# Mutating an antibody Fv against a DUF7352 domain-containing protein

The target, a DUF7352 domain-containing protein from a Bacteroidales bacterium: MKKIYKYTLQIEDKQTLKLPEGSKILSVAEQNNSIVLYALVNTATENVEHVSILIHGTGHPADDVEDYTFLGTVKLYGGDLMFHVFYKKI

The starting Fv, numbered sequentially along each chain: VH: QVQLQQSGAELVRPGTSVKVSCKASGYDITKYLMQWIKQRPGQGLEWIGVINAKSGNTDYNANFKGKATLTADKSSSIVYMQLSSLTSDDSAVYFCARTVKRHFEGLDYWGQGTTLTVSS VL: DVVMTQTPLSLPVSLGDQASISCSSSQSLEYIDGDNDLHWYLQKPGQSPKLLIYKASNLASGVPDRFSGSGSGTYFTLKISRVEAEDLGVYFCSQGITLDQTFGGGTKLEIK

Structure prediction before any mutation:
Amino acid sequence: MKKIYKYTLQIEDKQTLKLPEGSKILSVAEQNNSIVLYALVNTATENVEHVSILIHGTGHPADDVEDYTFLGTVKLYGGDLMFHVFYKKI
Amino acid sequence: QVQLQQSGAELVRPGTSVKVSCKASGYDITKYLMQWIKQRPGQGLEWIGVINAKSGNTDYNANFKGKATLTADKSSSIVYMQLSSLTSDDSAVYFCARTVKRHFEGLDYWGQGTTLTVSS
Amino acid sequence: DVVMTQTPLSLPVSLGDQASISCSSSQSLEYIDGDNDLHWYLQKPGQSPKLLIYKASNLASGVPDRFSGSGSGTYFTLKISRVEAEDLGVYFCSQGITLDQTFGGGTKLEIK
């Protein structure tokens, strides 16, 4: 059975997220001044896959995103800070 | 039974490169991640990076970007780590270790270690 | 980065003693499933590390039940109820909340 789960991200340049194997990453959004990631996950598996996440602010260096997939831009802290979120399945 | 067999000890000169192998048996290397860990005498364990042998995708500790390169040969079940531009700081024991793909990141099987000595 | 702090650095014991080793982390190791992704390894002299305990409290295959792990969040403990000669070596904790393998500095369990 598949469900859509929410994963709260840290505000860090790089982090690793564990998802059930076969998950599909859907989107990112702001929630409660946090960045949350939504994924369609298979709830029947105990196996995981690893997703490297990059988060960069507008105007900051981003040479490391070239082999990543862009996921979305999230506005935090009253709209003055824009964070761009990228992922790569490892 | 799962085994990770690493290549033998290396004695090399500064400025050269070395390639360490990790041969896996008893499981399908495309279903598990392979980690590489450095241990210098009197220091703890330091993560180098990880490779997915199925996709070839890697991730590295920032301290090892440009130093270490991980590759895999799926047909022979071997993962390789190449270390470049060797210095005395690279003298250490290097381990490969398998990441369990379940609900934890434990390293359930380790190679026996490869001792690298970079002599001046 | 997740920083792991391990104490003590050296733990001298007599055979048969109880031993206790602590590990703390700079951030919570609780994953969204409620499990704490903290693992313990033993490295015996001249050997590679071996997994002892995974997810804070689960014994790895073949590990005697005199070993136990506990803790949650940012603080974890490994205990040995009766130390045997085969238990001597260096114990490492590690976090599994990220793919980056971050280890504690190690605790050497040795005979007084």

Every structure and every effect on binding here is a computer prediction, not a measurement.

## The VL loops and their VH neighbors

Step 1. In CDR-L1, VL Asp37 forms a salt bridge with the target's Lys18. What happens with VL Asp37Tyr?

Prediction: The mutation is tolerated but not carried forward. The ring packs against Lys18, and contact with the lysine's long hydrocarbon stem may make up for the lost charge pair.

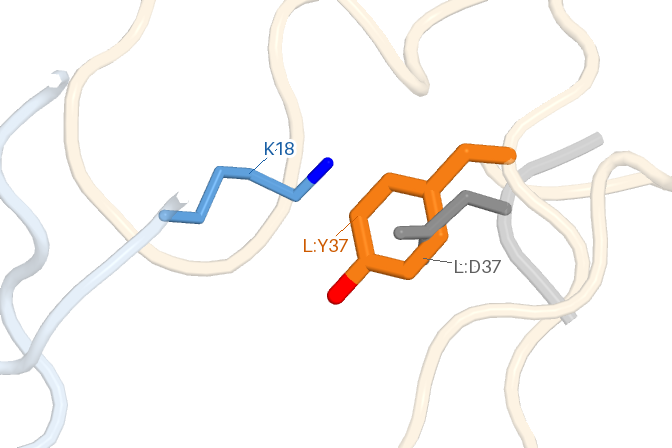
VL Asp37Tyr beside Lys18, with the old side chain gray, the new one orange and target residues blue. Throughout, dashed lines are the polar contacts of just the one model drawn; the text counts only contacts that most of the models share.

Step 2. VL Thr98, in CDR-L3, only grazes the target's Thr16. Does VL Thr98Gln make a difference?

Prediction: It ranks better and becomes the best design so far. The glutamine has no lasting target contact, but the backbone of VH His103 gains a hydrogen bond to Lys18, so the benefit may be indirect.

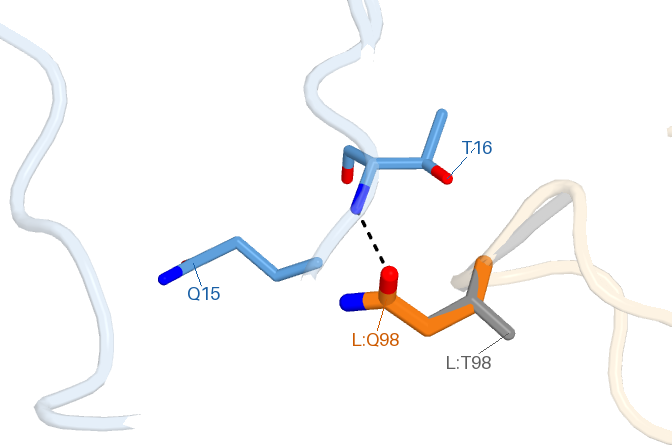
VL Thr98Gln with the target's Gln15 and Thr16.

Step 3. VH Leu33 in CDR-H1 rests on the target's His50, the VL Gly96 backbone bonds to Lys18, and VL Leu99 lies against Thr16, His50 and Ile90. How do VH Leu33Ala, VL Gly96Tyr and VL Leu99Asn fare together?

Prediction: They are damaging. The alanine loses touch with the target, the tyrosine meets His50 instead of Lys18, and the asparagine lies against Gln15 and bonds to the Thr16 backbone. VH His103 and VH Glu105 also lose contacts with Lys18. Losing both leucines and loosening the hold on Lys18 could each contribute.

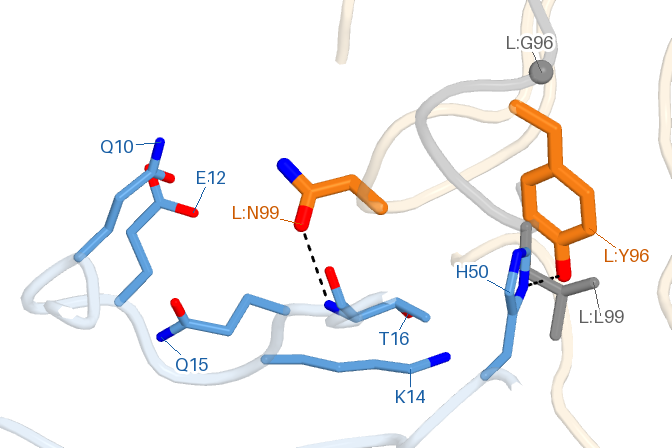
VL Leu99Asn and VL Gly96Tyr near the target's Gln15, Thr16 and His50, with the old binder laid onto the new pose.

Step 4. VH His103, in CDR-H3, reaches Lys18 through its backbone. What does VH His103Asp do?

Prediction: The ranking is about level, so histidine stays. The aspartate makes no steady contact, and VH Glu105 stops packing on His50. Gains elsewhere, including a salt bridge from VL Asp100 to the target's Lys14, may compensate.

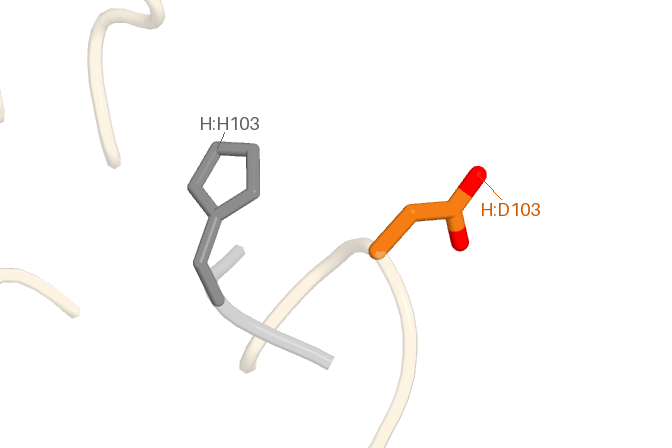
VH His103Asp, with the old binder laid onto the new pose and no target residue close enough to draw.

Step 5. VH Leu33 touches His50, while VL Tyr31 packs on Lys18 and bonds to its backbone. What follows from VH Leu33Asn with VL Tyr31Gln?

Prediction: The pair is tolerated, and the best design so far is unchanged. The glutamine only brushes Lys18. The asparagine bonds to the Ile90 backbone as VH Asn52 lets go of it, and VH Val50 now packs on Ile90. These exchanges may roughly cancel.

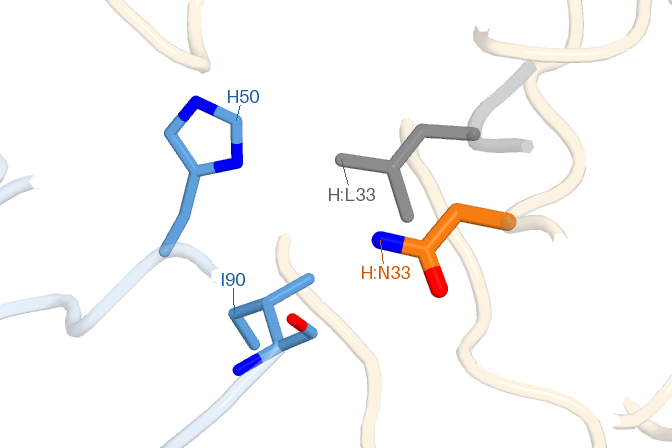
VH Leu33Asn with the target's His50 and Ile90.

## CDR-H3 and the surrounding loops

Step 6. VH Lys101 pairs backbone to backbone with the target's Val48. VH Glu105 packs on Lys18 and His50 and hydrogen-bonds to the latter, and VL Asp37 holds its salt bridge to Lys18. What do VH Lys101Arg, VH Glu105Asp and VL Asp37Leu do together?

Prediction: They improve binding, and all three are carried forward. The arginine keeps the Val48 bond, packs on Asn47 and forms a salt bridge with Glu21. VH Asp105 holds His50 and takes over the salt bridge to Lys18, which the leucine hardly reaches. Better charge pairing from CDR-H3 is a plausible cause, though no single mutation can be credited.

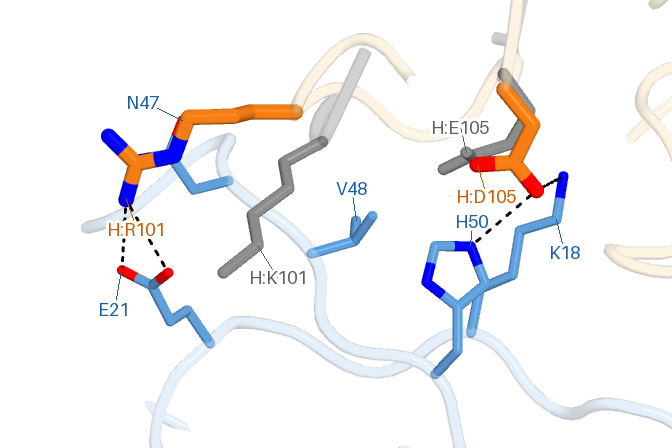
VH Lys101Arg and VH Glu105Asp with the target's Lys18, Glu21, Asn47, Val48 and His50.

Step 7. VH Asn52, in CDR-H2, packs on Ile90 and bonds to its backbone. VH His103 and VL Gly96 both make backbone bonds to Lys18. Where do VH Asn52Val, VH His103Tyr and VL Gly96Asn lead?

Prediction: The design ranks far worse, and no reliable binding pose emerges. Valine cannot supply the asparagine's side-chain hydrogen bond, and the other mutations may crowd the loops, but there are no contacts to test either idea against.

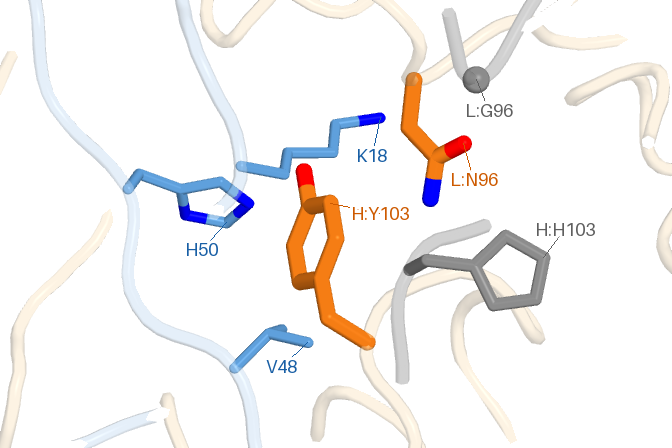
VH His103Tyr and VL Gly96Asn with the target's Lys18, Val48 and His50.

Step 8. VH Arg102 forms a salt bridge with the target's Glu46 and bonds to Asn47. VH His103 bonds to Lys18, and VH Asp105 links Lys18 and His50. What about VH Arg102Lys, VH His103Gln and VH Asp105Tyr?

Prediction: Binding is greatly impaired. The lysine keeps Glu46 but not Asn47, and the glutamine keeps the backbone bond. The tyrosine packs on Thr16, Lys18 and His50 and still bonds to His50, but cannot form a salt bridge. VH Arg101 also loses Glu21. The missing charge pairs may outweigh the added packing.

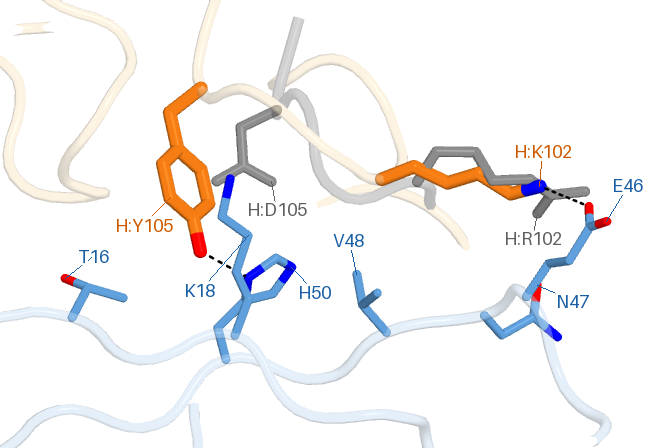
VH Arg102Lys and VH Asp105Tyr with the target's Thr16, Lys18, Glu46, Asn47, Val48 and His50.

Step 9. VH His103 has its backbone bond to Lys18, and VL Leu99 spans Thr16, His50 and Ile90. How does VH His103Asn with VL Leu99Ile compare?

Prediction: It ranks worse. The backbone bond survives, but the isoleucine reaches only Thr16 and His50, and VH Arg102 releases Asn47. A side chain that branches nearer the backbone may fit this patch less well, although the asparagine could share the blame.

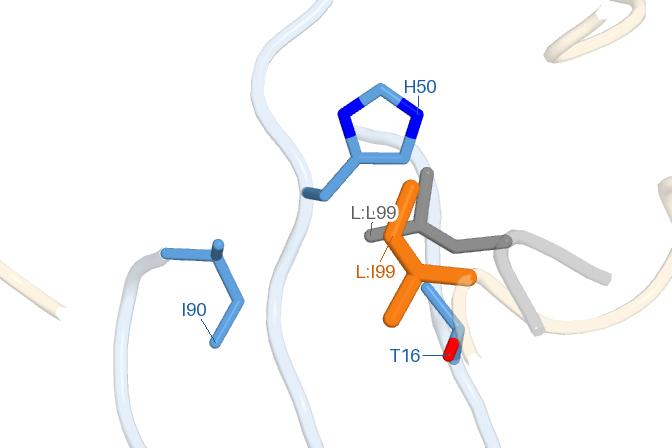
VL Leu99Ile with the target's Thr16, His50 and Ile90.

Step 10. VH Asn57, in CDR-H2, bonds to the backbone of the target's Lys89 and packs on Ile90. VH Asp105 engages Lys18 and His50. What comes of VH Asn57Gly with VH Asp105Phe?

Prediction: The pair is severely damaging, leaving no trustworthy pose. Neither replacement can hydrogen-bond through a side chain, so two separate anchors may fail at once.

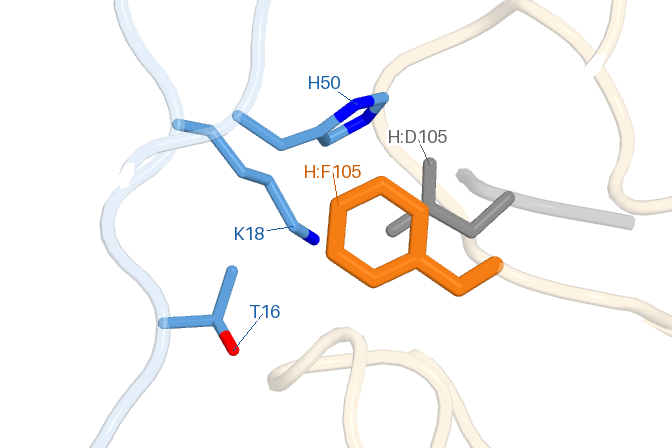
VH Asp105Phe with the target's Thr16, Lys18 and His50.

## The CDR-L3 and CDR-H3 loops

Step 11. VL Gly96 uses its backbone to bond to Lys18. What is the effect of VL Gly96Ser alone?

Prediction: It impairs binding. Serine keeps that bond, but VH His103 loses its own to Lys18, and VH Arg102 loses Asn47. Even a small side chain here may disturb CDR-H3, which would also fit the worse rankings of the designs carrying tyrosine or asparagine at this position.

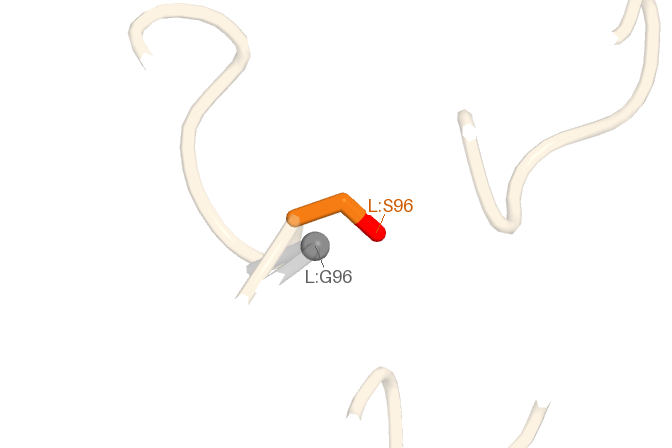
VL Gly96Ser, with no target residue close enough to draw.

Step 12. VH Phe104 makes only glancing contact with Lys18, and VL Ile32 has no consistent partner on the target. Do VH Phe104Ile and VL Ile32Gln matter?

Prediction: The pair is advantageous and gives a new best design so far. Neither new residue holds a steady target contact, VH Leu33 loses its packing on Ile90, and VH Arg101 loses its Glu21 salt bridge and Asn47 packing. The contacts do not explain the gain.

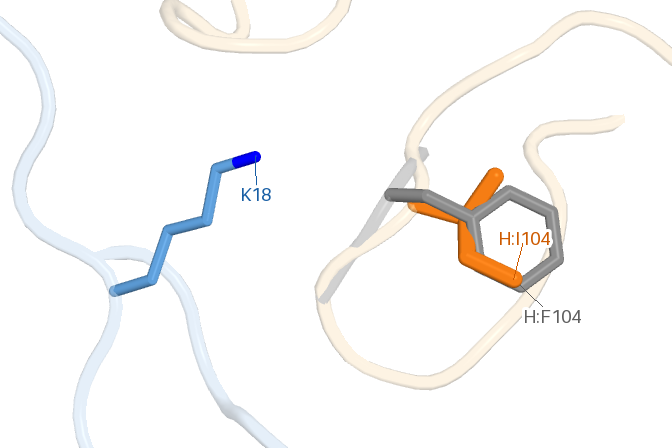
VH Phe104Ile with the target's Lys18.

Step 13. VH His103 still makes its backbone bond to Lys18. How does VH His103Lys fare?

Prediction: It ranks worse. The bond persists and VH Arg101 even regains Glu21, so the contacts offer no clear reason. A positive charge near Lys18 may be unwelcome, given that aspartate is tolerated here in step 4.

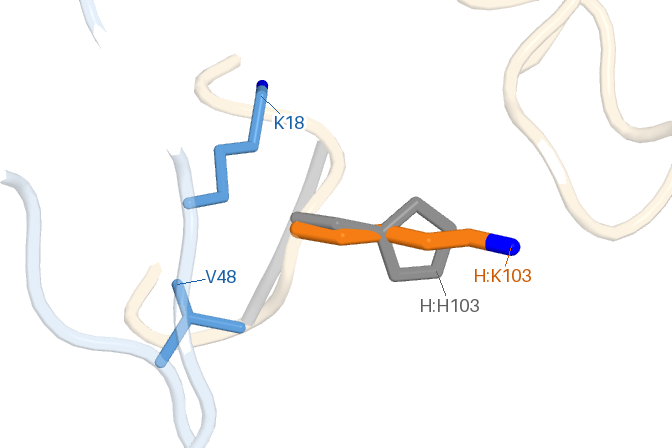
VH His103Lys with the target's Lys18 and Val48.

Step 14. VH Asp59, in CDR-H2, forms a salt bridge with Lys14 and packs on Ile90. VL Leu99 covers Thr16, His50 and Ile90. What is the result of VH Asp59Thr with VL Leu99Phe?

Prediction: Binding suffers heavily. The threonine bonds to Lys88 in place of Lys14, and the backbone of VH Tyr60 loses Lys14 too. The phenylalanine keeps the leucine's partners, but VH Leu33 leaves His50 and VH Asn57 leaves Ile90. Releasing Lys14, crowding by the larger ring, or both could be responsible.

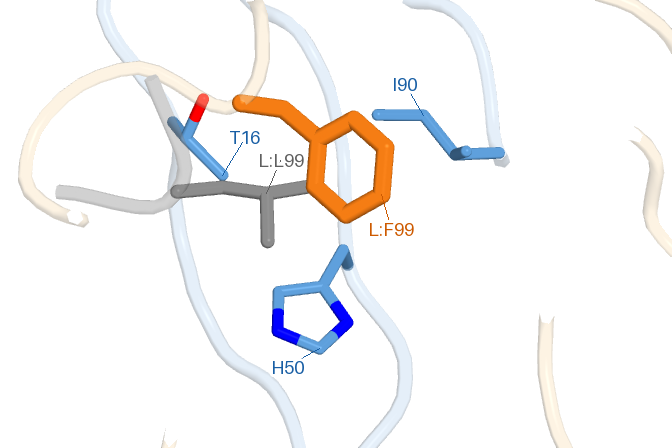
VL Leu99Phe with the target's Thr16, His50 and Ile90.

Step 15. VL Ile97 scarcely meets Lys18, while VL Leu99 sits against Thr16, His50 and Ile90. What happens with VL Ile97Val and VL Leu99Gln?

Prediction: The design ranks far worse. The valine remains marginal. The glutamine bonds to Thr16 and His50 but gives up Ile90, while VH Asp105 loses its His50 hydrogen bond and VH His103 its bond to Lys18. A polar side chain here may sacrifice packing and compete for His50.

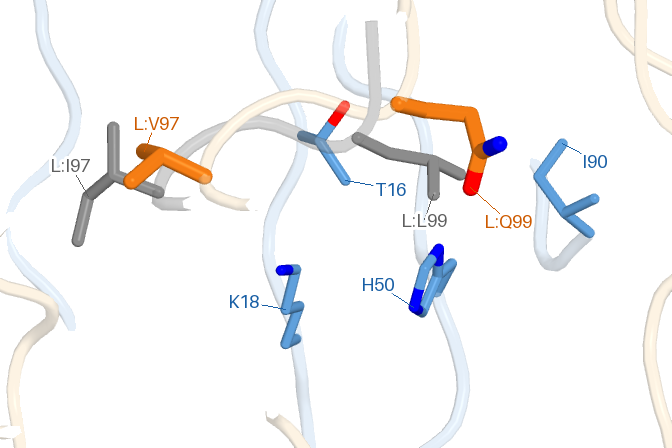
VL Leu99Gln and VL Ile97Val with the target's Thr16, Lys18, His50 and Ile90.

## The whole interface

The overall best design comes from step 12 and ranks far better than the start, with a confidently predicted interface. It carries VH Lys101Arg, Phe104Ile and Glu105Asp, and VL Ile32Gln, Asp37Leu and Thr98Gln.

Its sequence: VH: QVQLQQSGAELVRPGTSVKVSCKASGYDITKYLMQWIKQRPGQGLEWIGVINAKSGNTDYNANFKGKATLTADKSSSIVYMQLSSLTSDDSAVYFCARTVRRHIDGLDYWGQGTTLTVSS VL: DVVMTQTPLSLPVSLGDQASISCSSSQSLEYQDGDNLLHWYLQKPGQSPKLLIYKASNLASGVPDRFSGSGSGTYFTLKISRVEAEDLGVYFCSQGIQLDQTFGGGTKLEIK

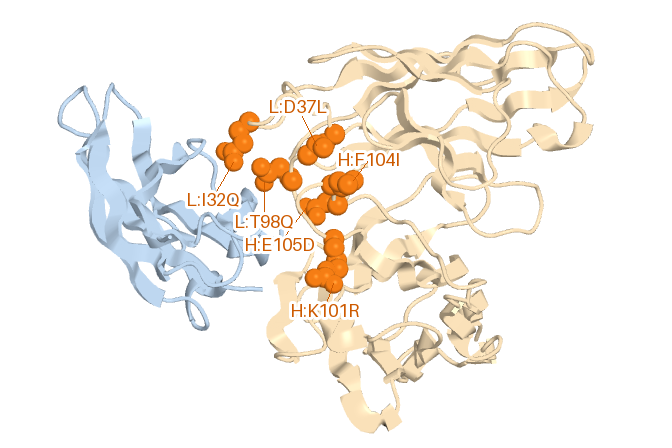
The final complex, with the target pale blue, the binder pale orange and side chains that differ from the start as orange spheres.

What does this target want from a binder? The predictions favor a firm hold on its strand residues Lys18 and His50. A short acidic side chain at VH 105 engages both, while the backbones of VH His103 and glycine at VL 96 bond to Lys18. Leucine at VL 99 covers Thr16, His50 and Ile90, and every design replacing it ranks worse, though always alongside other mutations.

On one flank, the favored design uses asparagines at VH 52 and 57 to bond to the Ile90 and Lys89 backbones, and aspartate at VH 59 to pair with Lys14. On the other, arginines at VH 101 and 102 meet Asn47 and Glu46. Glutamine is favored at VL 98, where it ultimately bonds to the Thr16 backbone, while VL 37 can do without its charge.

The predictions argue against a side chain at VL 96 and lysine at VH 103. On the evidence of combined mutations only, they also discourage aromatic rings at VH 105 and removing the polar anchors of CDR-H2.